The target is NADH-quinone oxidoreductase from the FCB group, possibly a single domain of it.

Target sequence: MIDGIKEQKDPNFYIDDIKERFGEKILDTAHPRQSRIYILVDKKDAPEIVKYIFYEYAGRHSISSGVDTPDGVEILYHMALDNQRDIFINVKTLVPREDFRIESIGKDIPAFEWIEREIHELFGVEFVGHPDIRHLLLADDWPEGKYPMRKDFRKDF

Starting minibinder: MGILREIHEILKRKVETSNISEELRNYLRGKLEFISREIENAEDEEDVGEVLRYLTAVAILIPRHQ

Predicted complex (target, then binder):
């Protein structure tokens, strides 16, 4: 039998471990479904916590997404755990409009380079220290300052 | 659920046939694989909205008329 799921950990195991490790850096947690964990953190702490999940839980970066809100762009790092089928840890942070930058994870972990380019090109978030933030995903003649997934986007070119 | 699968299949074919770098193609292949699983697991209107946002990002990253 190749189930491998017989010893699936309770999502609360991961929440408790992360809260113990990071303390007050964890602003909020939720697991609205058994397999989905959400962890809210300040943008200054998100890279450290994502790296912890990557290395300590053998978390694979599955995808990241951005959402444009009035206060800034919410980034959600979706981390799949290799040994815990159906468990995703989602690290959520807000990059505020008034300080529209966050430290690059891609500078330390290559798996994050492409998603940081995507979020930068689509939303305009600056990833500090990114090794290659070039405008590689949109067409070369795409106008600077035009971010297609922002709510104020208007194609006038 | 049929419309999400239909959009996904259209984008999958565009990723394979568009004149884009192999690096971008591999990146988009990975996103579409994740999205396929999210389509299968979508249960409510919020899940559908999330899937639609994922598909939109892919669509924007693929040049339209090559």

Every structure and outcome here comes from computer prediction, and none has been checked by experiment.

## E23K

We begin in the binder's second helix, where E23 rests against the target's W114. Our first candidate reverses its charge with E23K, and it ranks about the same as the starting design. Lysine rests on W114 too, so the contact probably uses the carbon stem that both side chains share. We keep E23.

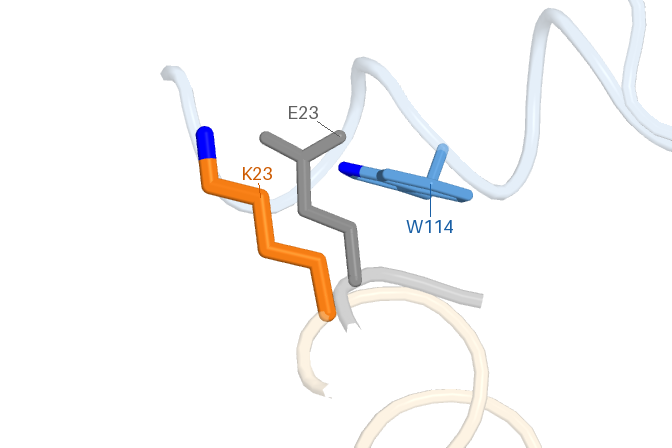
E23K beside the target's W114, with the old side chain gray, the new one orange and target residues blue. Each close-up shows one of several predicted models, with close polar atoms joined by dashes; some don't hold up in repeat predictions, and the text doesn't count them.

## L24F

Next door, the binder's L24 packs against the target's W114 and L137. With the larger, aromatic side chain of L24F, the prediction is essentially unchanged. Phenylalanine touches the same partners, which suggests that this hydrophobic patch accepts a ring without rewarding it. Leucine stays.

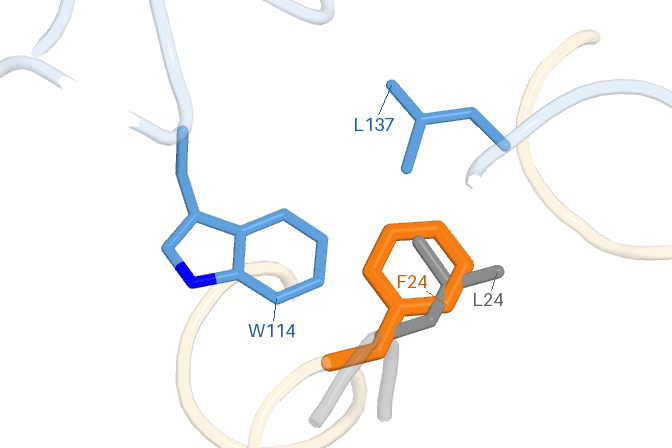
L24F with the target's W114 and L137.

## Y54N

In the binder's third helix, Y54 lies on the target's S65 and hydrogen-bonds to its H78. The mutation Y54N comes out ahead in the prediction, giving us a new best design so far.

Asparagine gives up those contacts and touches the target's I63. Elsewhere, the binder's F34 reaches target H61, its R37 hydrogen-bonds to the backbone of target R85, and its E43 packs on target R33, although its E38 loses a salt bridge to target R36. Removing a bulky ring may let the binder settle differently against the target's sheet.

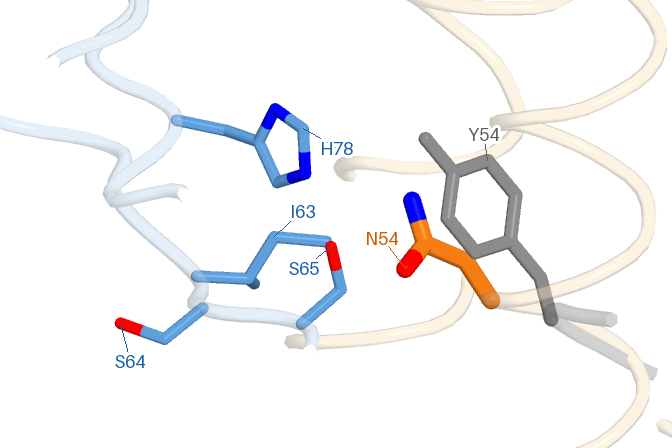
Y54N with the target's I63, S64, S65 and H78.

## Y27Q

Back in the second helix, the binder's Y27 packs on the target's W114 and I115 and hydrogen-bonds to its E118. We try Y27Q, and the modelled interface deteriorates sharply. Of those partners, glutamine keeps only W114, and a new contact between binder I60 and target L122 does not compensate. Tyrosine, which we retain, seems suited to this target helix because it combines a broad ring with a hydroxyl that reaches the glutamate.

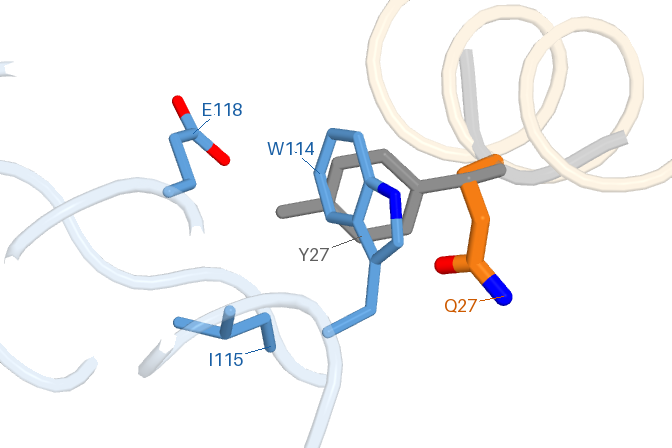
Y27Q with the target's W114, I115 and E118.

## I35V

The binder's I35 only grazes the target's I63. Trimming it by one carbon, I35V, gives a candidate that scores below the best design so far. Valine makes no consistent contact with the target, and the binder's F34 loses its packing on target S62. Isoleucine may help position its neighbor, and it stays.

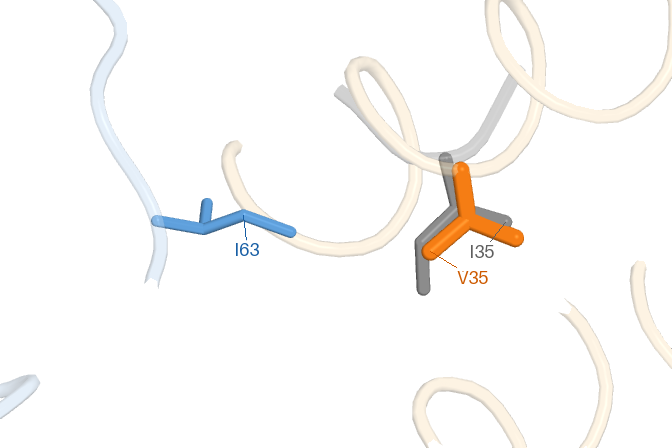
I35V near the target's I63.

## N54F

We return to binder position 54, where asparagine touches the target's I63. Putting in a ring with N54F is predicted to destabilize the complex. Phenylalanine lies on the target's S65 and H78, much as tyrosine did. The contacts that the binder's F34, R37 and E43 gained with asparagine disappear, and the old E38 salt bridge returns. Both rings produce the same pattern, pointing to bulk as the likely problem, so we keep N54.

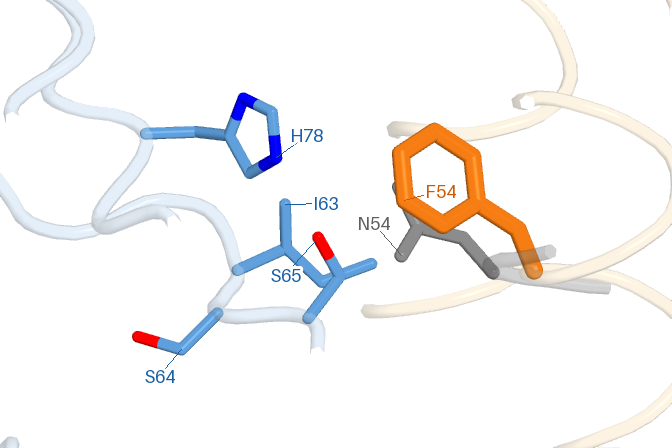
N54F with the target's I63, S64, S65 and H78.

## E50Y

One turn away, the binder's E50 forms a salt bridge with the target's R36, and both packs against and hydrogen-bonds to its Y38. The E50Y candidate ranks worse. Tyrosine exchanges all of that for packing on target L76. The binder's E38 picks up R36, but its F34 loses target H61 and its R37 loses the backbone of target R85. A carboxylate appears the better match for this arginine and tyrosine, and E50 remains.

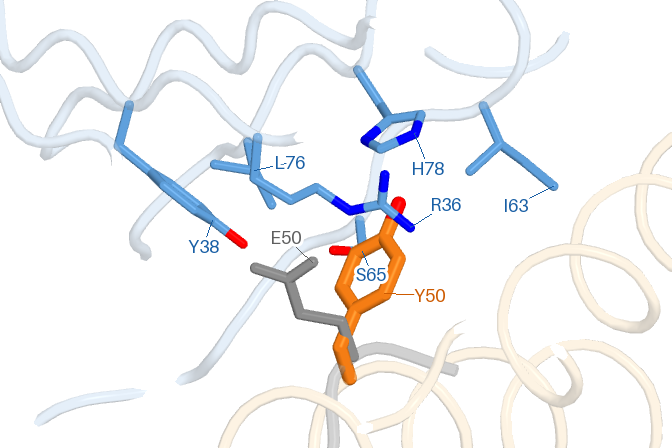
E50Y with the target's R36, Y38, I63, S65, L76 and H78.

## L24Y

In the model of the best design so far, the binder's L24 packs on the target's L137. This time the mutation is L24Y, and it comes out behind in the prediction. Tyrosine touches both W114 and L137 on the target, but the binder's T56 loses target M149. Since phenylalanine was tolerated, albeit before Y54N, the hydroxyl may be what fits poorly on this hydrophobic patch. We stay with leucine.

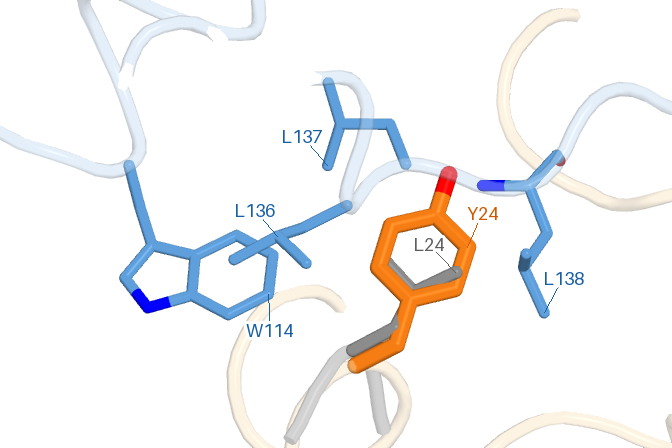
L24Y with the target's W114, L136, L137 and L138.

## N41D

Near the end of the second helix, the binder's N41 touches the target's D86. N41D introduces a negative charge, and the candidate scores level with the best design so far. Yet aspartate forms salt bridges to the target's R33 and R36, a hydrogen bond to its S35 and a backbone hydrogen bond to R33. The cost of pulling charged groups out of water may cancel the gain. The mutation is not carried forward.

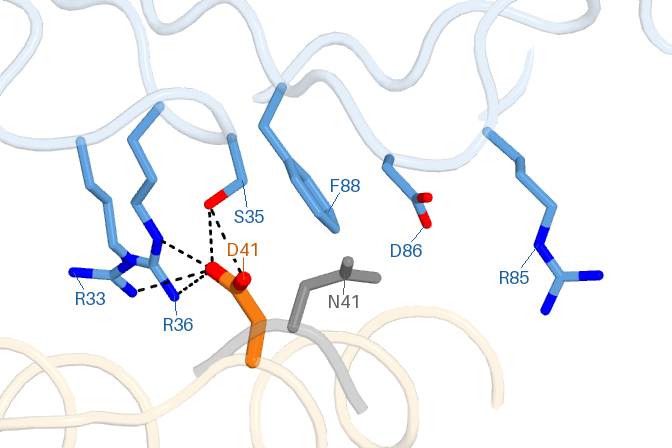
N41D with the target's R33, S35, R36, R85, D86 and F88.

## R37K

The binder's R37 hydrogen-bonds to the backbone of the target's R85, despite their like charges. R37K keeps the positive charge, and the modelled interface deteriorates. Lysine finds no stable partner, while binder F34 loses target H61 and binder E50 loses its salt bridge to target R36. What counts is probably arginine's reach and its flat, hydrogen-bonding tip, so we keep it.

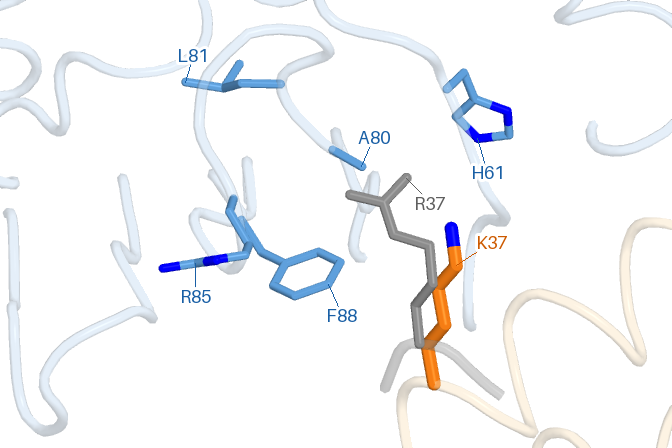
R37K with the target's H61, A80, L81, R85 and F88.

## Y27R

Consider the binder's Y27 again, with its ring on the target's W114 and I115 and its hydrogen bond to E118. The Y27R candidate ranks far worse. Arginine could in principle pair with that glutamate, but the prediction yields no reliable binding arrangement, so we cannot read its contacts. Together with glutamine, it suggests that a flexible polar side chain is a poor substitute for this ring. Y27 stays.

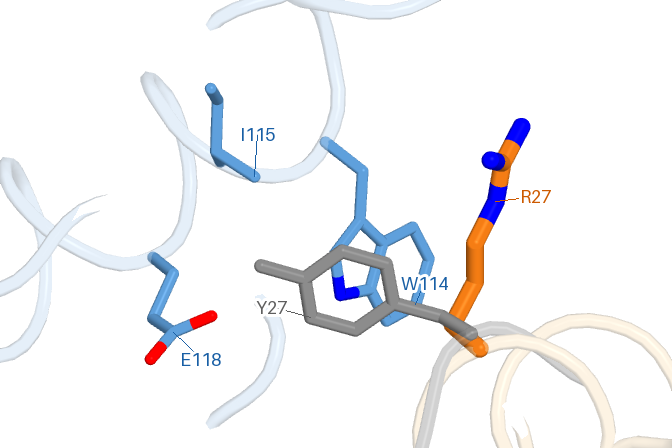
Y27R with the target's W114, I115 and E118.

## R53D

In the third helix, the binder's R53 packs against the target's V67. R53D shortens the side chain and reverses its charge, and it scores below the best design so far. Aspartate only brushes the target's V67 and M149. Arginine's long stem probably covers the valine better, though we cannot separate length from charge here. We retain R53.

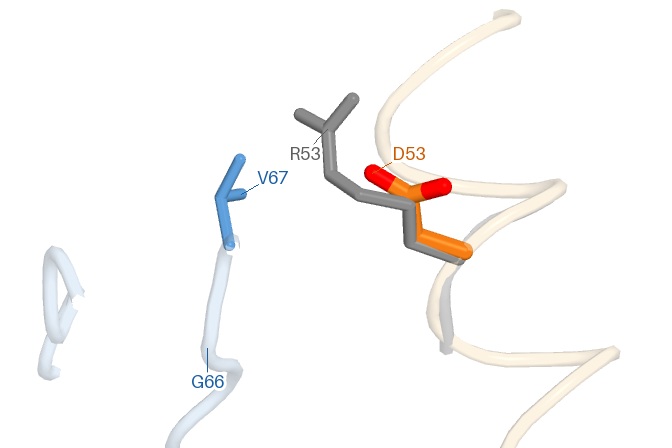
R53D with the target's G66 and V67.

## E38M

The binder's E38 now packs on the target's F88 and makes a backbone hydrogen bond with its R36. E38M is predicted to stabilize the complex, and this candidate becomes the best design so far. Methionine keeps the F88 contact, loses the hydrogen bond and adds no new partner. The likely gain is chemical: a flexible, nonpolar side chain suits an aromatic surface better than a carboxylate that is no longer in a salt bridge.

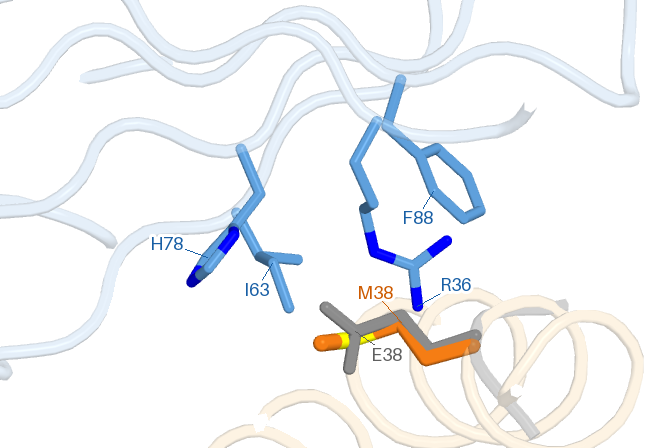
E38M with the target's R36, I63, H78 and F88.

## K31R

The binder's K31 packs on the target's I63 and E118, forms a salt bridge with E118 and hydrogen-bonds to the backbone of target S64. With K31R, the design ranks worse. Arginine keeps the salt bridge but leaves I63 and S64 for the target's I115. Binder L24 also loses target W114, and binder F34 loses target M79. Lysine's compact tip seems better able to link the target's strand and helix, so it stays.

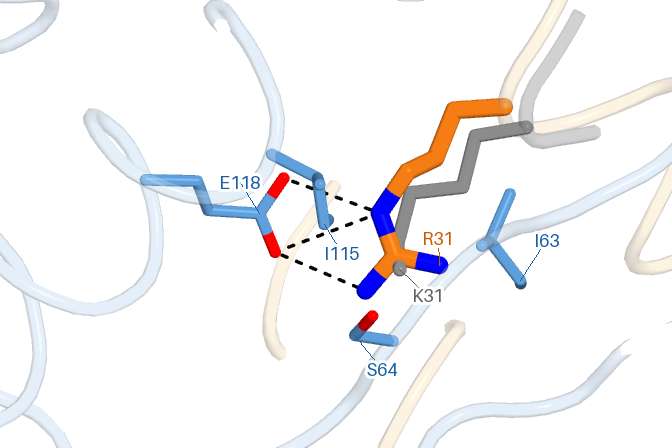
K31R with the target's I63, S64, I115 and E118.

## L61K

From the third helix, the binder's L61 packs against the target's E118 and L137. We offer that glutamate a positive charge with L61K, and the candidate comes out behind in the prediction. Lysine does form the salt bridge and keeps both packing contacts, while the binder's R64 ends up near the target's like-charged K155. Burying a charge beside L137 may cost more than the bridge returns, especially as binder K31 already pairs with E118. We keep leucine.

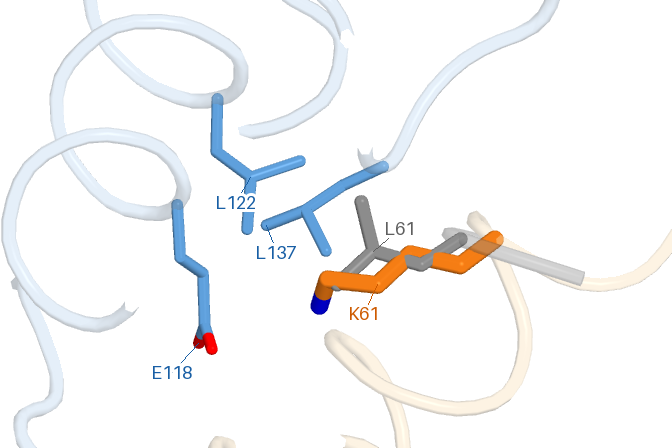
L61K with the target's E118, L122 and L137.

## F34M

The binder's F34 nestles among the target's H61, S62, I63, H78, M79, A80 and F88. F34M makes the side chain slimmer and more flexible, and the modelled interface deteriorates. Methionine holds on to S62 alone, and a salt bridge gained between binder E43 and target R33 does not make up the difference. This site appears to need a broad, rigid ring, so F34 remains.

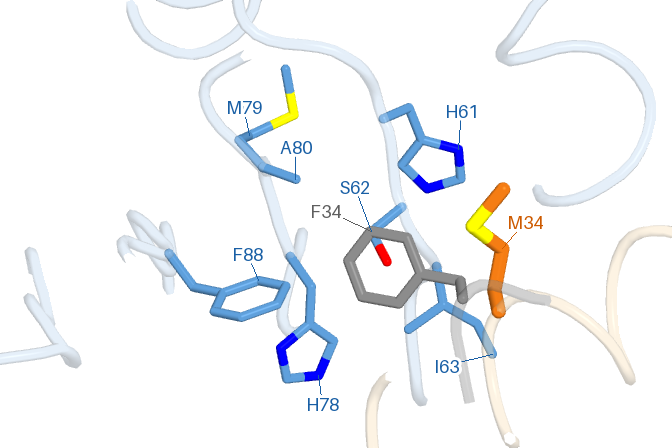
F34M with the target's H61, S62, I63, H78, M79, A80 and F88.

## N41Y

With M38 in place, the binder's N41 packs on the target's F88. The N41Y candidate scores above the best design so far and takes its place.

Tyrosine lies against the target's R85 and D86 and makes a backbone hydrogen bond with its S35. Around it, binder R37 gains a hydrogen bond to the backbone of target L81, binder E43 gains one to target S35, and binder D47 packs on target R36. The ring may seat this end of the helix against the target's loops in a way that the smaller asparagine and aspartate do not.

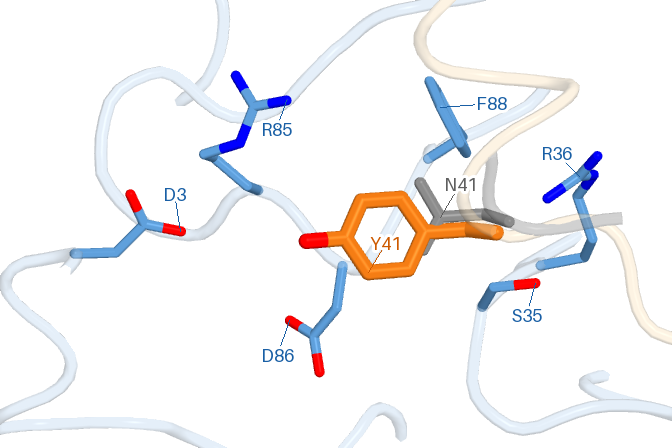
N41Y with the target's D3, S35, R36, R85, D86 and F88.

## T56S

In the third helix, the binder's T56 packs on the target's M149. T56S removes a methyl group, and the ranking hardly moves. Serine makes only glancing contact with M149, so this bit of packing probably contributes little. We keep threonine.

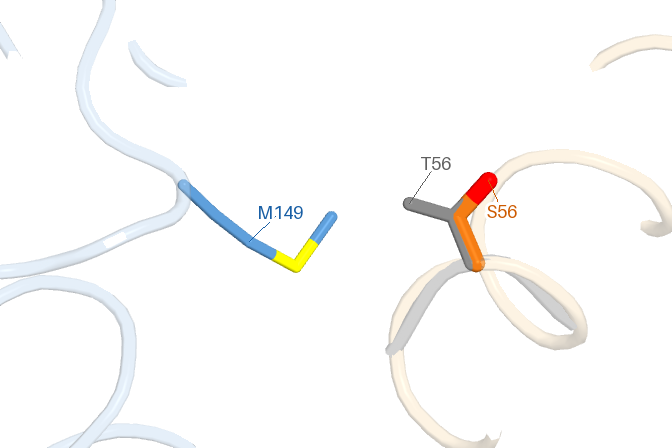
T56S beside the target's M149.

## P63A

The binder's P63 sits in the loop after the third helix and has no lasting contact with the target. P63A comes out far behind in the prediction, with no dependable placement of the binder on the target. Contacts do not explain this. Proline may restrain the end of the chain, but that is conjecture. We leave it in place.

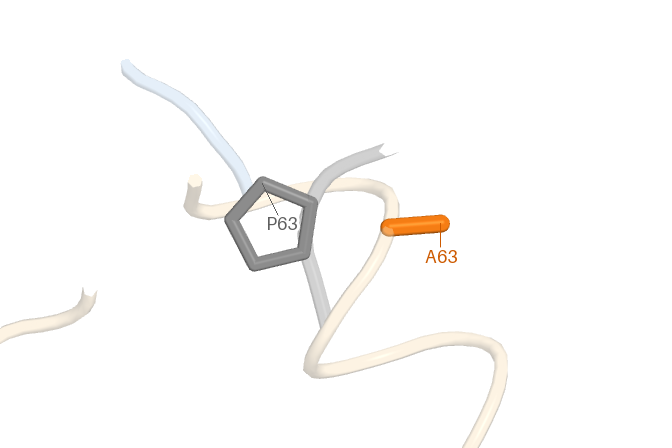
P63A, with the variant overlaid on the earlier design's pose and no target residue near enough to draw.

## What this target wants

The best design overall carries Y54N, E38M and N41Y. It ranks far better than the start, and its interface is predicted with confidence.

Final minibinder: MGILREIHEILKRKVETSNISEELRNYLRGKLEFISRMIEYAEDEEDVGEVLRNLTAVAILIPRHQ

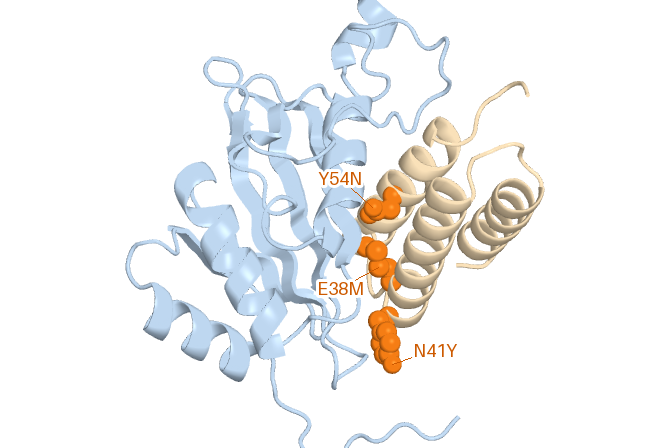
The final complex, with the target pale blue, the binder pale orange and the side chains that differ from the start as orange spheres.

The predictions favor two aromatic anchors on the binder's second helix: Y27 against the target's W114, I115 and E118, and F34 against the surface around its S62, I63 and F88. Between them, they prefer lysine at binder position 31, linking the target's E118 and S64 backbone. Farther along, they favor arginine at 37 for hydrogen bonds to the target's backbone, methionine at 38 against target F88, and tyrosine at 41 against target R85 and D86.

On the binder's third helix, the predictions favor glutamate at 50 for the target's R36 and Y38, the long arginine at 53 over target V67, and the small asparagine at 54. Binder positions 24 and 61 do best with nonpolar side chains beside target L137, while 23 and 56 tolerate the changes tried.

The predictions argue against replacing either anchor with a flexible side chain, putting a ring at binder position 50 or 54, or swapping lysine and arginine at 31 or 37. They also favor preserving the binder's I35 and P63, however little these touch the target. And they give no reason to add salt bridges for their own sake, since those made from binder positions 41 and 61 bring no predicted gain.